The starting design was an antibody Fv that sat across a helix of its target, a DUF1659 domain-containing protein from Clostridiaceae, with the heavy chain at one end of the helix and the light chain at the other.

Target sequence: MPVNIMNQSSRVRLRFVEGVDGEGKEKLSTKSYSNIRNQVTDEDLYAVAVDMAGLQEKPLKAVIRTDEKEIVA

Starting design: VH: EVQLVQSGAEVKKPGSSVKVSCKASGGSFSIVTTSWVRQAPGQGLEWMGGIVHQLGVANYAQKFQGRVTITADESTSTAYMELSSLRSEDTAVYYCARTLYNNGKAQLSWGQGTLVTVSS VL: NFMLTQPHSVSESPGKTVTISCTRSSGDIENYNIYWYQQRPGSAPTTVIYRNKNFQSGVPDRFSGSIDSSSNSASLTISGLKTEDEADYYCQSGDFEDEAMVFGGGTKLTVL

Structure prediction before any mutation:
Amino acid sequence: MPVNIMNQSSRVRLRFVEGVDGEGKEKLSTKSYSNIRNQVTDEDLYAVAVDMAGLQEKPLKAVIRTDEKEIVA
Amino acid sequence: EVQLVQSGAEVKKPGSSVKVSCKASGGSFSIVTTSWVRQAPGQGLEWMGGIVHQLGVANYAQKFQGRVTITADESTSTAYMELSSLRSEDTAVYYCARTLYNNGKAQLSWGQGTLVTVSS
Amino acid sequence: NFMLTQPHSVSESPGKTVTISCTRSSGDIENYNIYWYQQRPGSAPTTVIYRNKNFQSGVPDRFSGSIDSSSNSASLTISGLKTEDEADYYCQSGDFEDEAMVFGGGTKLTVL
Repeated sequence: MPVNIMNQSSRVRLRFVEGVDGEGKEKLSTKSYSNIRNQVTDEDLYAVAVDMAGLQEKPLKAVIRTDEKEIVA
Repeated sequence: EVQLVQSGAEVKKPGSSVKVSCKASGGSFSIVTTSWVRQAPGQGLEWMGGIVHQLGVANYAQKFQGRVTITADESTSTAYMELSSLRSEDTAVYYCARTLYNNGKAQLSWGQGTLVTVSS
Repeated sequence: NFMLTQPHSVSESPGKTVTISCTRSSGDIENYNIYWYQQRPGSAPTTVIYRNKNFQSGVPDRFSGSIDSSSNSASLTISGLKTEDEADYYCQSGDFEDEAMVFGGGTKLTVL
């Protein structure tokens, strides 16, 4: 039975270092973007995140990508 | 090689609006940003705002907040800048500048400019 | 809410070296991206430096960029000056809290 796969969405979270607590653990903040086209590559997404981080004094810690697809008949 | 082609020169009356387009030709890119920059006669470059196409994030210089709208149409690789409530001091050349991301590398290119003249 | 200050003009003879400064009024410049653009008379700008030290394709090796944290400034240095280097040069940087980019006032380079 053939099925149809539909790439519906990607979500991206940019994590920035806000500071360090008394135990040396990094405190992080997150900025989220939804409804990103699936064909955006991880490499290019990271490159744009680096540019966005260069507009502020908080270091970029991570880029987290979540892809969701729907499988139907 | 990607080229940015902007819409043609316009003559506008005070109080009206102008919408300038910036179309990319050639190449396929996963992320594109477009900034809009203007230059009044004999003056320097002035940033108006920009948009990250795929993320839907638009930012505007405070000076233009409320008068400028920047949008993008990914299906045509075209970005737009609309400036409303035009005044004579809005007479300038309007440039688009795009950062194109491909293979983790960024390339920043400029359009040819669009002269907007505001006169009565 | 910050400014980028550039000298109004600089001049130097062919074959010599010139440095164009760009001073950020607030925020540590080393934490921000700095861009440099060249604009020849009657032409659209072109990109010289993307993100501090990343040169655009086709930029001659004699162009270089640097950051000086003690003066909170960036510099564009052009060695072996040629007459075709005569142009206006603009620096650009941003501020994430204002979500805005700012150009310096521009520097007119004259090659005498």

Numbering runs sequentially along each chain; binder residues are marked heavy or light, and all others belong to the target. Heavy Ile31 and heavy Tyr101 covered the helix around target Val48, while the heavy CDR3 backbone hydrogen-bonded to target Asp44. Light Tyr50 and light Arg51 met target Asp51, and light CDR1 and CDR3 lay against the following loop, Gly54 to Glu57.

Structures and binding changes alike were computed from a model of each variant's interface, not measured. Each mutant was built on and compared with the template, the best design so far, and its edits were carried forward only if it ranked higher.

Heavy S30T + light D28E + light N33D lowered predicted affinity. The mutant could not be placed reliably, so its contacts were unknown. In the template, heavy Ser30 had hydrogen-bonded to target Asp44, light Asp28 had sat near Glu57, and light Asn33 had bonded to the backbone of Asp51. Another carboxylate beside this acidic surface may have been unfavorable.

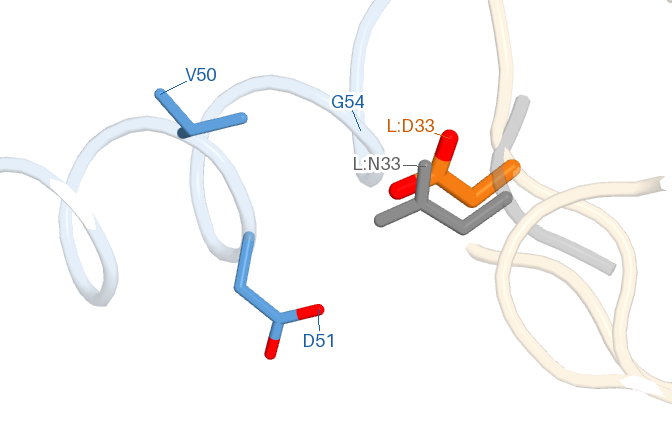
Light N33D beside target Val50, Asp51 and Gly54, with the old side chain gray, the new one orange and the target's residues blue. Throughout, dashed lines are the polar contacts of just the one model drawn; some don't hold up in repeat predictions, and the text doesn't count them.

With heavy N103G + light E97R + light M101H, predicted affinity rose, and the mutant became the template. Heavy Gly103 kept the backbone hydrogen bond to target Asp44, which needed no side chain. In CDR3, light Arg97 made a backbone hydrogen bond to Lys31, where the glutamate had made no stable contact, and light His101 exchanged packing against Leu55 for a bond to the Asp51 backbone. Heavy Val52 also settled against Val48 and Met52. The charge reversal plausibly suited an acidic site, though no edit was tested alone.

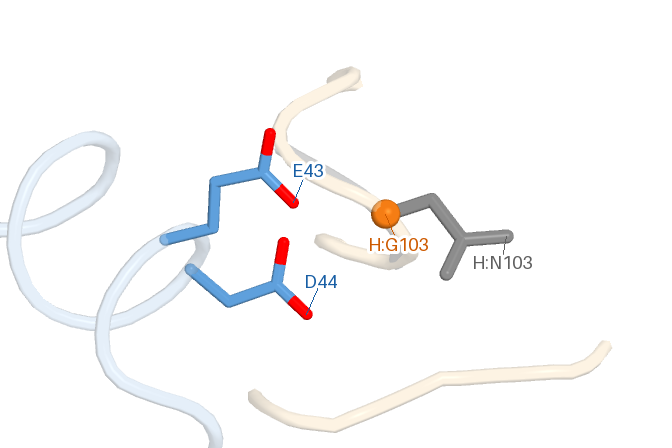
Heavy N103G next to target Glu43 and Asp44.

Heavy S30K + heavy I31L + light F96W was a much poorer predicted binder, with no dependable pose. Heavy Ser30 had bonded to target Thr41 and Asp44, heavy Ile31 had fitted among Val40, Leu45 and Val48, and light Phe96 had rested against Phe16, Glu18, Ala53 and Leu55. Larger or differently branched side chains may have fitted these sites badly.

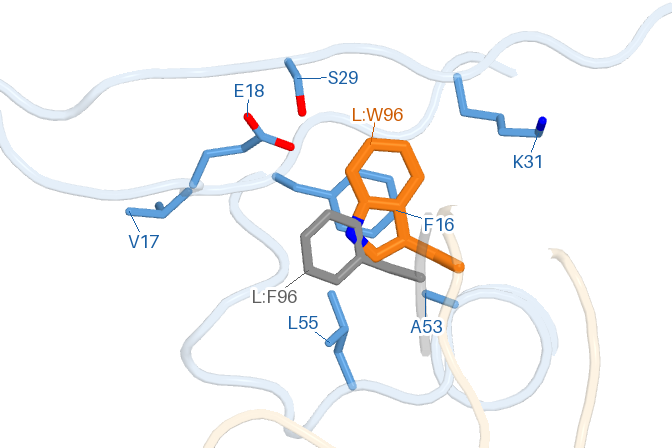
Light F96W among target Phe16, Glu18, Lys31, Ala53 and Leu55.

Light N33Y + light G94A + light D98L raised predicted affinity greatly and became the template. Light Tyr33 kept the main-chain bond to target Gly54 and, in place of the asparagine's hydrogen bond to Leu55, laid its ring against Val50, Leu55 and Gln56. Light Ala94 only grazed Ala53 and Gly54, and light Leu98 made no lasting contact. Nearby, light Phe96 gained Leu14 and Lys31 while leaving Glu18, and light Arg97 reached Phe16. Burying more nonpolar surface and shedding a negative charge could both have helped.

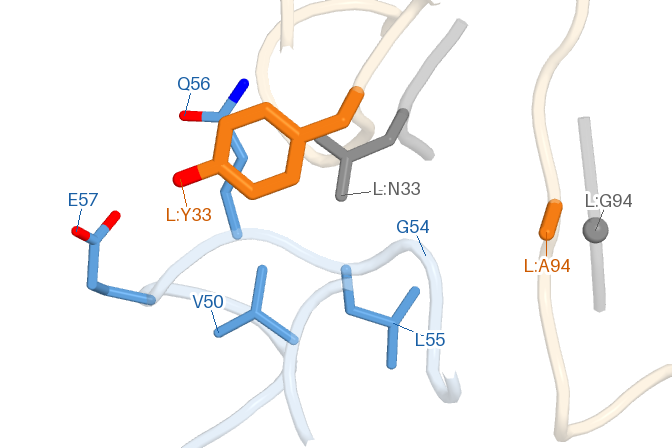
Light N33Y + light G94A beside target Val50 and the Gly54 to Glu57 loop.

Predicted affinity fell sharply with heavy N102Q + light N31D + light Y32D, which had no trustworthy placement. In the template, heavy Asn102 had bonded through its backbone to target Asp44. Light Asn31 and light Tyr32 had done likewise to Gln56, while touching Pro59 and Leu55 respectively. The aspartates removed an aromatic cover from Leu55 and added negative charge near Glu57, either of which may have been costly.

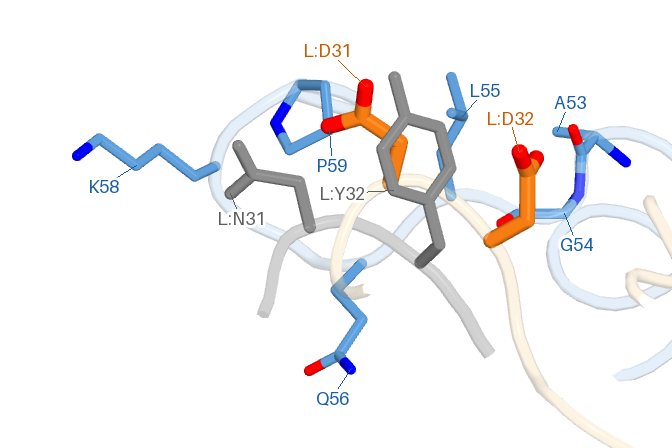
Light N31D + light Y32D, laid onto the template's pose, near target Leu55, Gln56 and Pro59.

Heavy I31P + heavy N102D + light R97S gave a far poorer predicted binder. Heavy Pro31 no longer reached target Leu45, and heavy Asp102 lost the backbone bond to Asp44 while putting a like charge beside it. Light Ser97 merely brushed Phe16 and Glu18, whereas the arginine had lain along Phe16 and Leu55 and bonded to the Val17 backbone. Repulsion and thinner packing probably acted together.

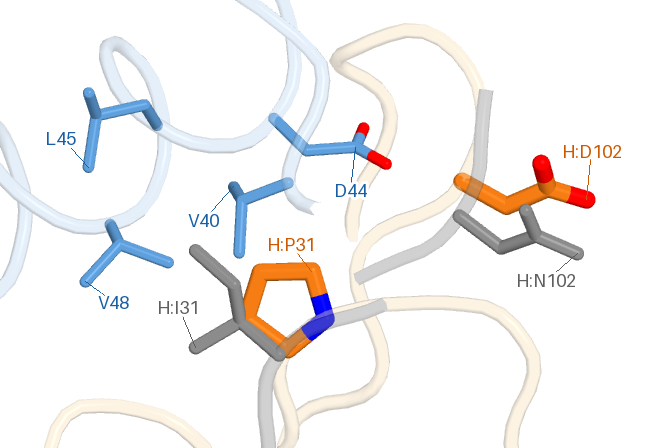
Heavy I31P + heavy N102D against target Val40, Asp44, Leu45 and Val48.

For heavy S30R + heavy N102D + light D95N, predicted affinity dropped steeply. Heavy Arg30 gave up the serine's hydrogen bond to target Asp44 without finding a stable partner, and heavy Asp102 again faced that carboxylate with its own. Light Asn95 lost a faint contact with Ala53 and Leu55, and light Phe96 lost its main-chain bond to Ala53. Poorer surroundings for Asp44 were a likely contributor.

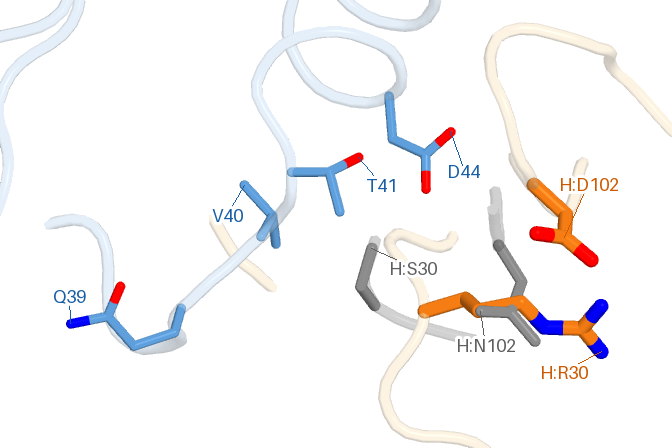
Heavy S30R + heavy N102D near target Val40, Thr41 and Asp44.

Heavy L55I + heavy G103E + heavy G104A brought a large fall in predicted affinity. In CDR2, heavy Ile55 held target Ile36 but lost Tyr33, and heavy Ile31 slipped off Leu45. Both replacements for glycine kept their backbone bonds to Asp44, so the contacts explained little of so large a change. The new glutamate may have been unwelcome near Glu43 and Asp44.

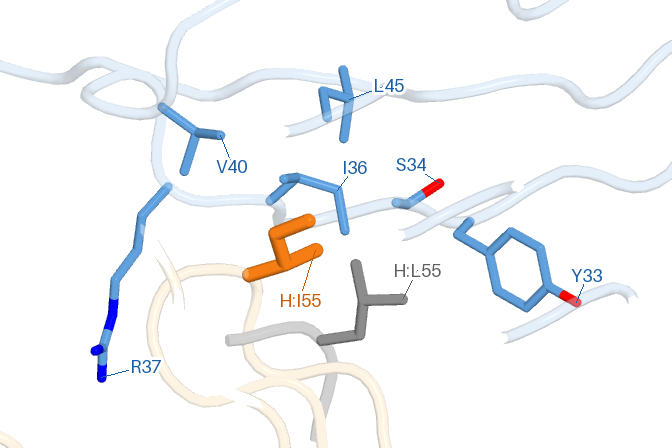
Heavy L55I beside target Tyr33, Ile36, Val40 and Leu45.

The mutant heavy G104R + light E30N + light F96V was a poorer predicted binder. Heavy Arg104 formed a salt bridge with target Glu43 but gave up the backbone bond to Asp44, while light Asn30 preserved the one to Gln56. Light Val96 still touched Phe16, Lys31 and Ala53, yet no longer met Leu14 or Leu55 as the ring had. The new ion pair apparently did not make up for the losses.

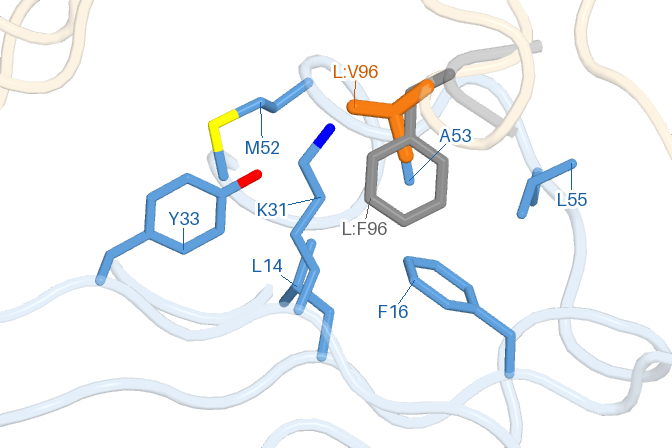
Light F96V among target Leu14, Phe16, Lys31, Ala53 and Leu55.

Predicted affinity was far lower for heavy N102R + light Y33N + light R97E. Heavy Arg102 kept its backbone bond to target Asp44. The light edits restored starting residues: light Asn33 hydrogen-bonded to Leu55 and Gln56 but lost the ring's contact with Val50, and light Glu97 left Phe16, Val17 and Leu55. Backbone bonds from light Glu30 to Gln56 and light Phe96 to Ala53 also disappeared. Added polar contacts seemed a poor exchange for that packing.

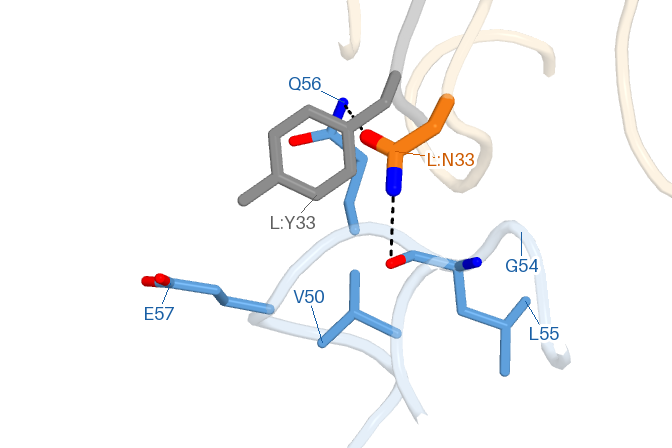
Light Y33N beside target Val50, Gly54, Leu55 and Gln56.

Heavy Y101A + light E30T + light R51H cut predicted affinity severely and left the pose uncertain. Heavy Tyr101 had stretched along the target helix from Asp44 to Asp51, hydrogen-bonding to the latter. Light Arg51 had paired with that same aspartate and contacted Ala47 and Val50, whereas light Glu30 had used only its backbone, at Gln56. Alanine has no ring and histidine is mostly uncharged, so the hold on Asp51 probably suffered.

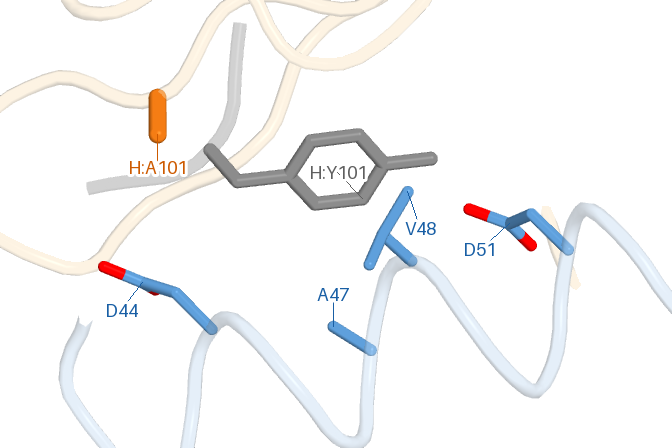
Heavy Y101A, laid onto the template's pose, over target Asp44, Ala47, Val48 and Asp51.

Combining heavy V32E + heavy N102S + light R97S made a much poorer predicted binder. Heavy position 32 had no consistent contact before or after, and heavy Ser102 retained the backbone bond to target Asp44. Light Ser97 bonded through its backbone to Lys31 but lost Phe16, Val17 and Leu55, and light Phe96 lost its bond to Ala53. The visible losses lay in light CDR3, although the added negative charge may also have mattered.

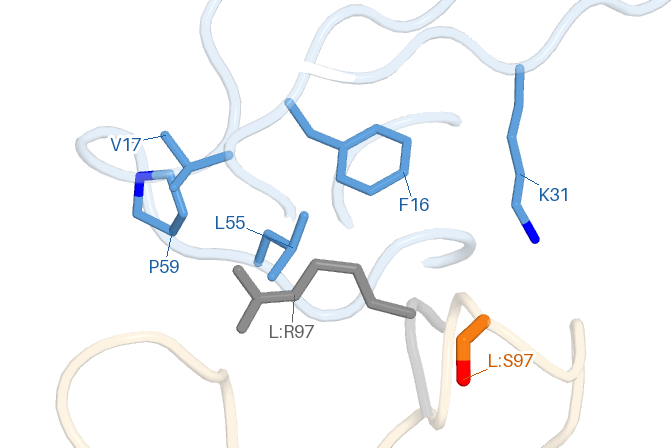
Light R97S near target Phe16, Val17, Lys31 and Leu55.

With heavy G103K + light Y33N + light R97E, predicted affinity fell a long way. Heavy Lys103 kept the backbone bond to target Asp44 without adding a salt bridge. Light Asn33 again lost Val50, and light Glu97 lost Phe16, Val17 and Leu55. This pair of reversions had now fared badly with different heavy edits, which cast suspicion on the pair without separating its members.

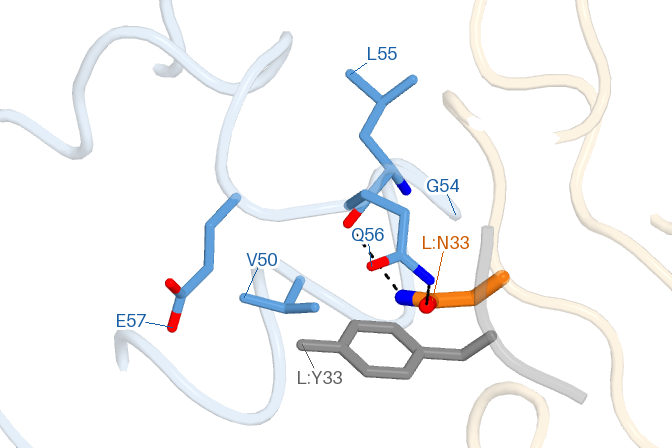
Light Y33N with target Val50 and the loop from Gly54 to Glu57.

Heavy I31V + light Y32N + light Y33F was a far poorer predicted binder. The shorter heavy Val31 missed target Leu45, and light Asn32 only skimmed the loop. Light Phe33 touched Val50 and Gly54 but lost Leu55, Gln56 and the main-chain bond to Gly54. Light Glu30 and light Asn31 also lost their bonds to Gln56, suggesting that one or both tyrosines had helped align CDR1 with the target loop.

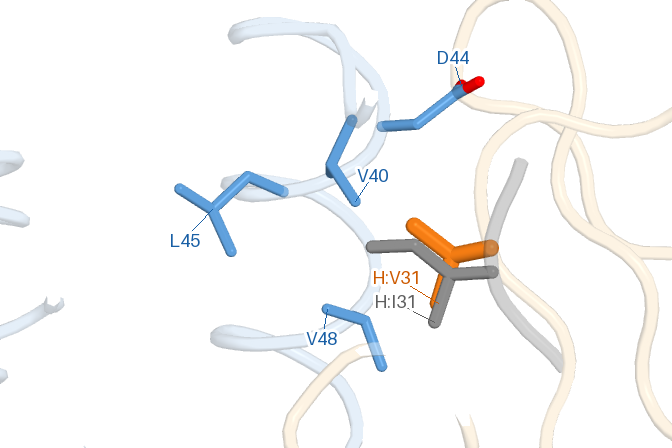
Heavy I31V among target Val40, Asp44, Leu45 and Val48.

Light E30V + light N31S + light F96Y sent predicted affinity sharply down. The backbone bonds at all the edited positions survived, but light Ser31 lost target Pro59 and light Tyr96 lost Leu14 and Lys31. Neighboring light Arg97 came away from Phe16 and Leu55. The added hydroxyl may have shifted the ring in its largely nonpolar site and disturbed the arginine.

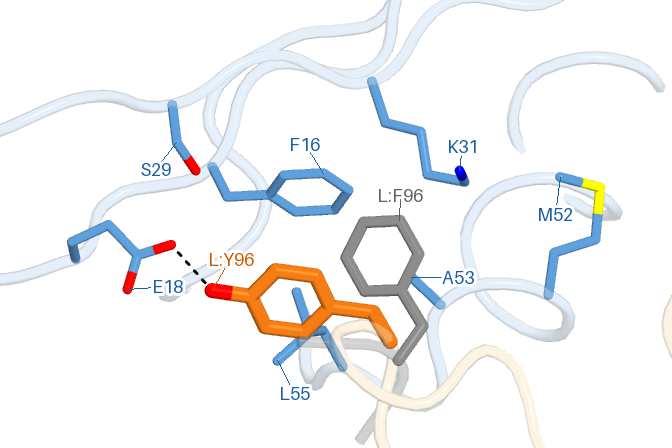
Light F96Y among target Phe16, Lys31, Ala53 and Leu55.

For light Y32W + light Y50A + light R51S, the fall in predicted affinity was large, and no reliable complex emerged. Light Tyr50, in the framework, had hydrogen-bonded to target Asp51, and light Arg51 had supplied its countercharge. Alanine and serine were unlikely to fill those roles, and tryptophan added bulk where light Tyr32 had met Leu55.

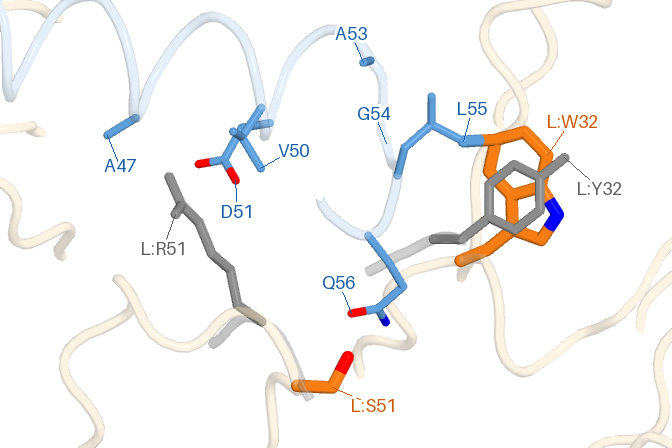
Light Y32W + light R51S, laid onto the template's pose, near target Val50, Asp51, Leu55 and Gln56.

Heavy I31W + light I29H + light Y50N was a much poorer predicted binder, whose position on the target remained unresolved. Tryptophan may have been too large for the site of heavy Ile31 between target Val40 and Val48, and asparagine too short to reach Asp51 as light Tyr50 had. Light Ile29 had made no regular target contact, so any effect there was probably indirect.

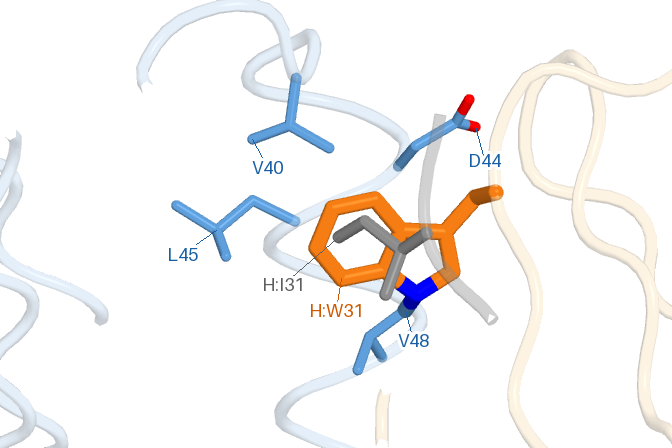
Heavy I31W against target Val40, Asp44, Leu45 and Val48.

The best design overall carried heavy N103G + light N33Y + light G94A + light E97R + light D98L + light M101H. It was a far better predicted binder than the start, with moderate confidence in its modelled interface.

Final design: VH: EVQLVQSGAEVKKPGSSVKVSCKASGGSFSIVTTSWVRQAPGQGLEWMGGIVHQLGVANYAQKFQGRVTITADESTSTAYMELSSLRSEDTAVYYCARTLYNGGKAQLSWGQGTLVTVSS VL: NFMLTQPHSVSESPGKTVTISCTRSSGDIENYYIYWYQQRPGSAPTTVIYRNKNFQSGVPDRFSGSIDSSSNSASLTISGLKTEDEADYYCQSADFRLEAHVFGGGTKLTVL

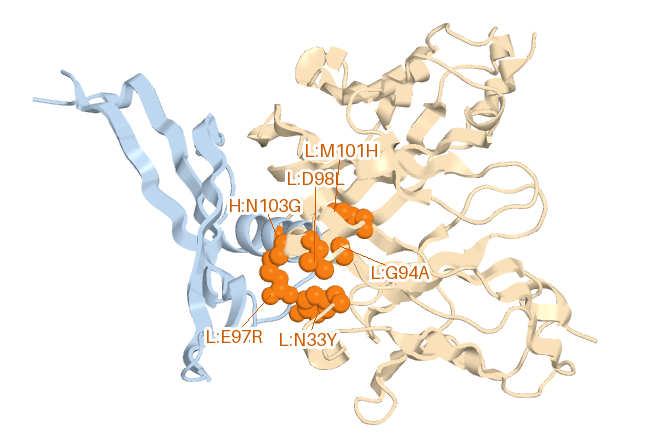
The whole final complex, with the target pale blue, the binder pale orange and side chains that differ from the start as orange spheres.

Since edits always came in groups, the preferences at single positions were inferences. Along the target helix, the predictions favored a small hydrogen-bonding residue at heavy 30 and the backbone of heavy 102 to 104 around Asp44, with glycine at heavy 103 and 104. Asp51 was best served by aromatic hydrogen-bond donors at heavy 101 and light 50, together with the positive charge of light Arg51. Aliphatic side chains suited the nonpolar surface alongside, with heavy Ile31 against Val40, Leu45 and Val48, and heavy Leu55 against Tyr33 and Ile36.

At the target loop and nearby strands, the predictions favored backbone pairing with Ala53, Gly54 and Gln56, supported by broad packing: tyrosines at light 32 and 33 around Leu55, phenylalanine at light 96 reaching Leu14 and Phe16, and a long arginine at light 97 lying against Phe16. They argued against adding acids near Asp44, Asp51 or Glu57, resizing heavy Ile31 or light Phe96, shortening the partners of Asp51, and trading packing or backbone bonds for a new salt bridge.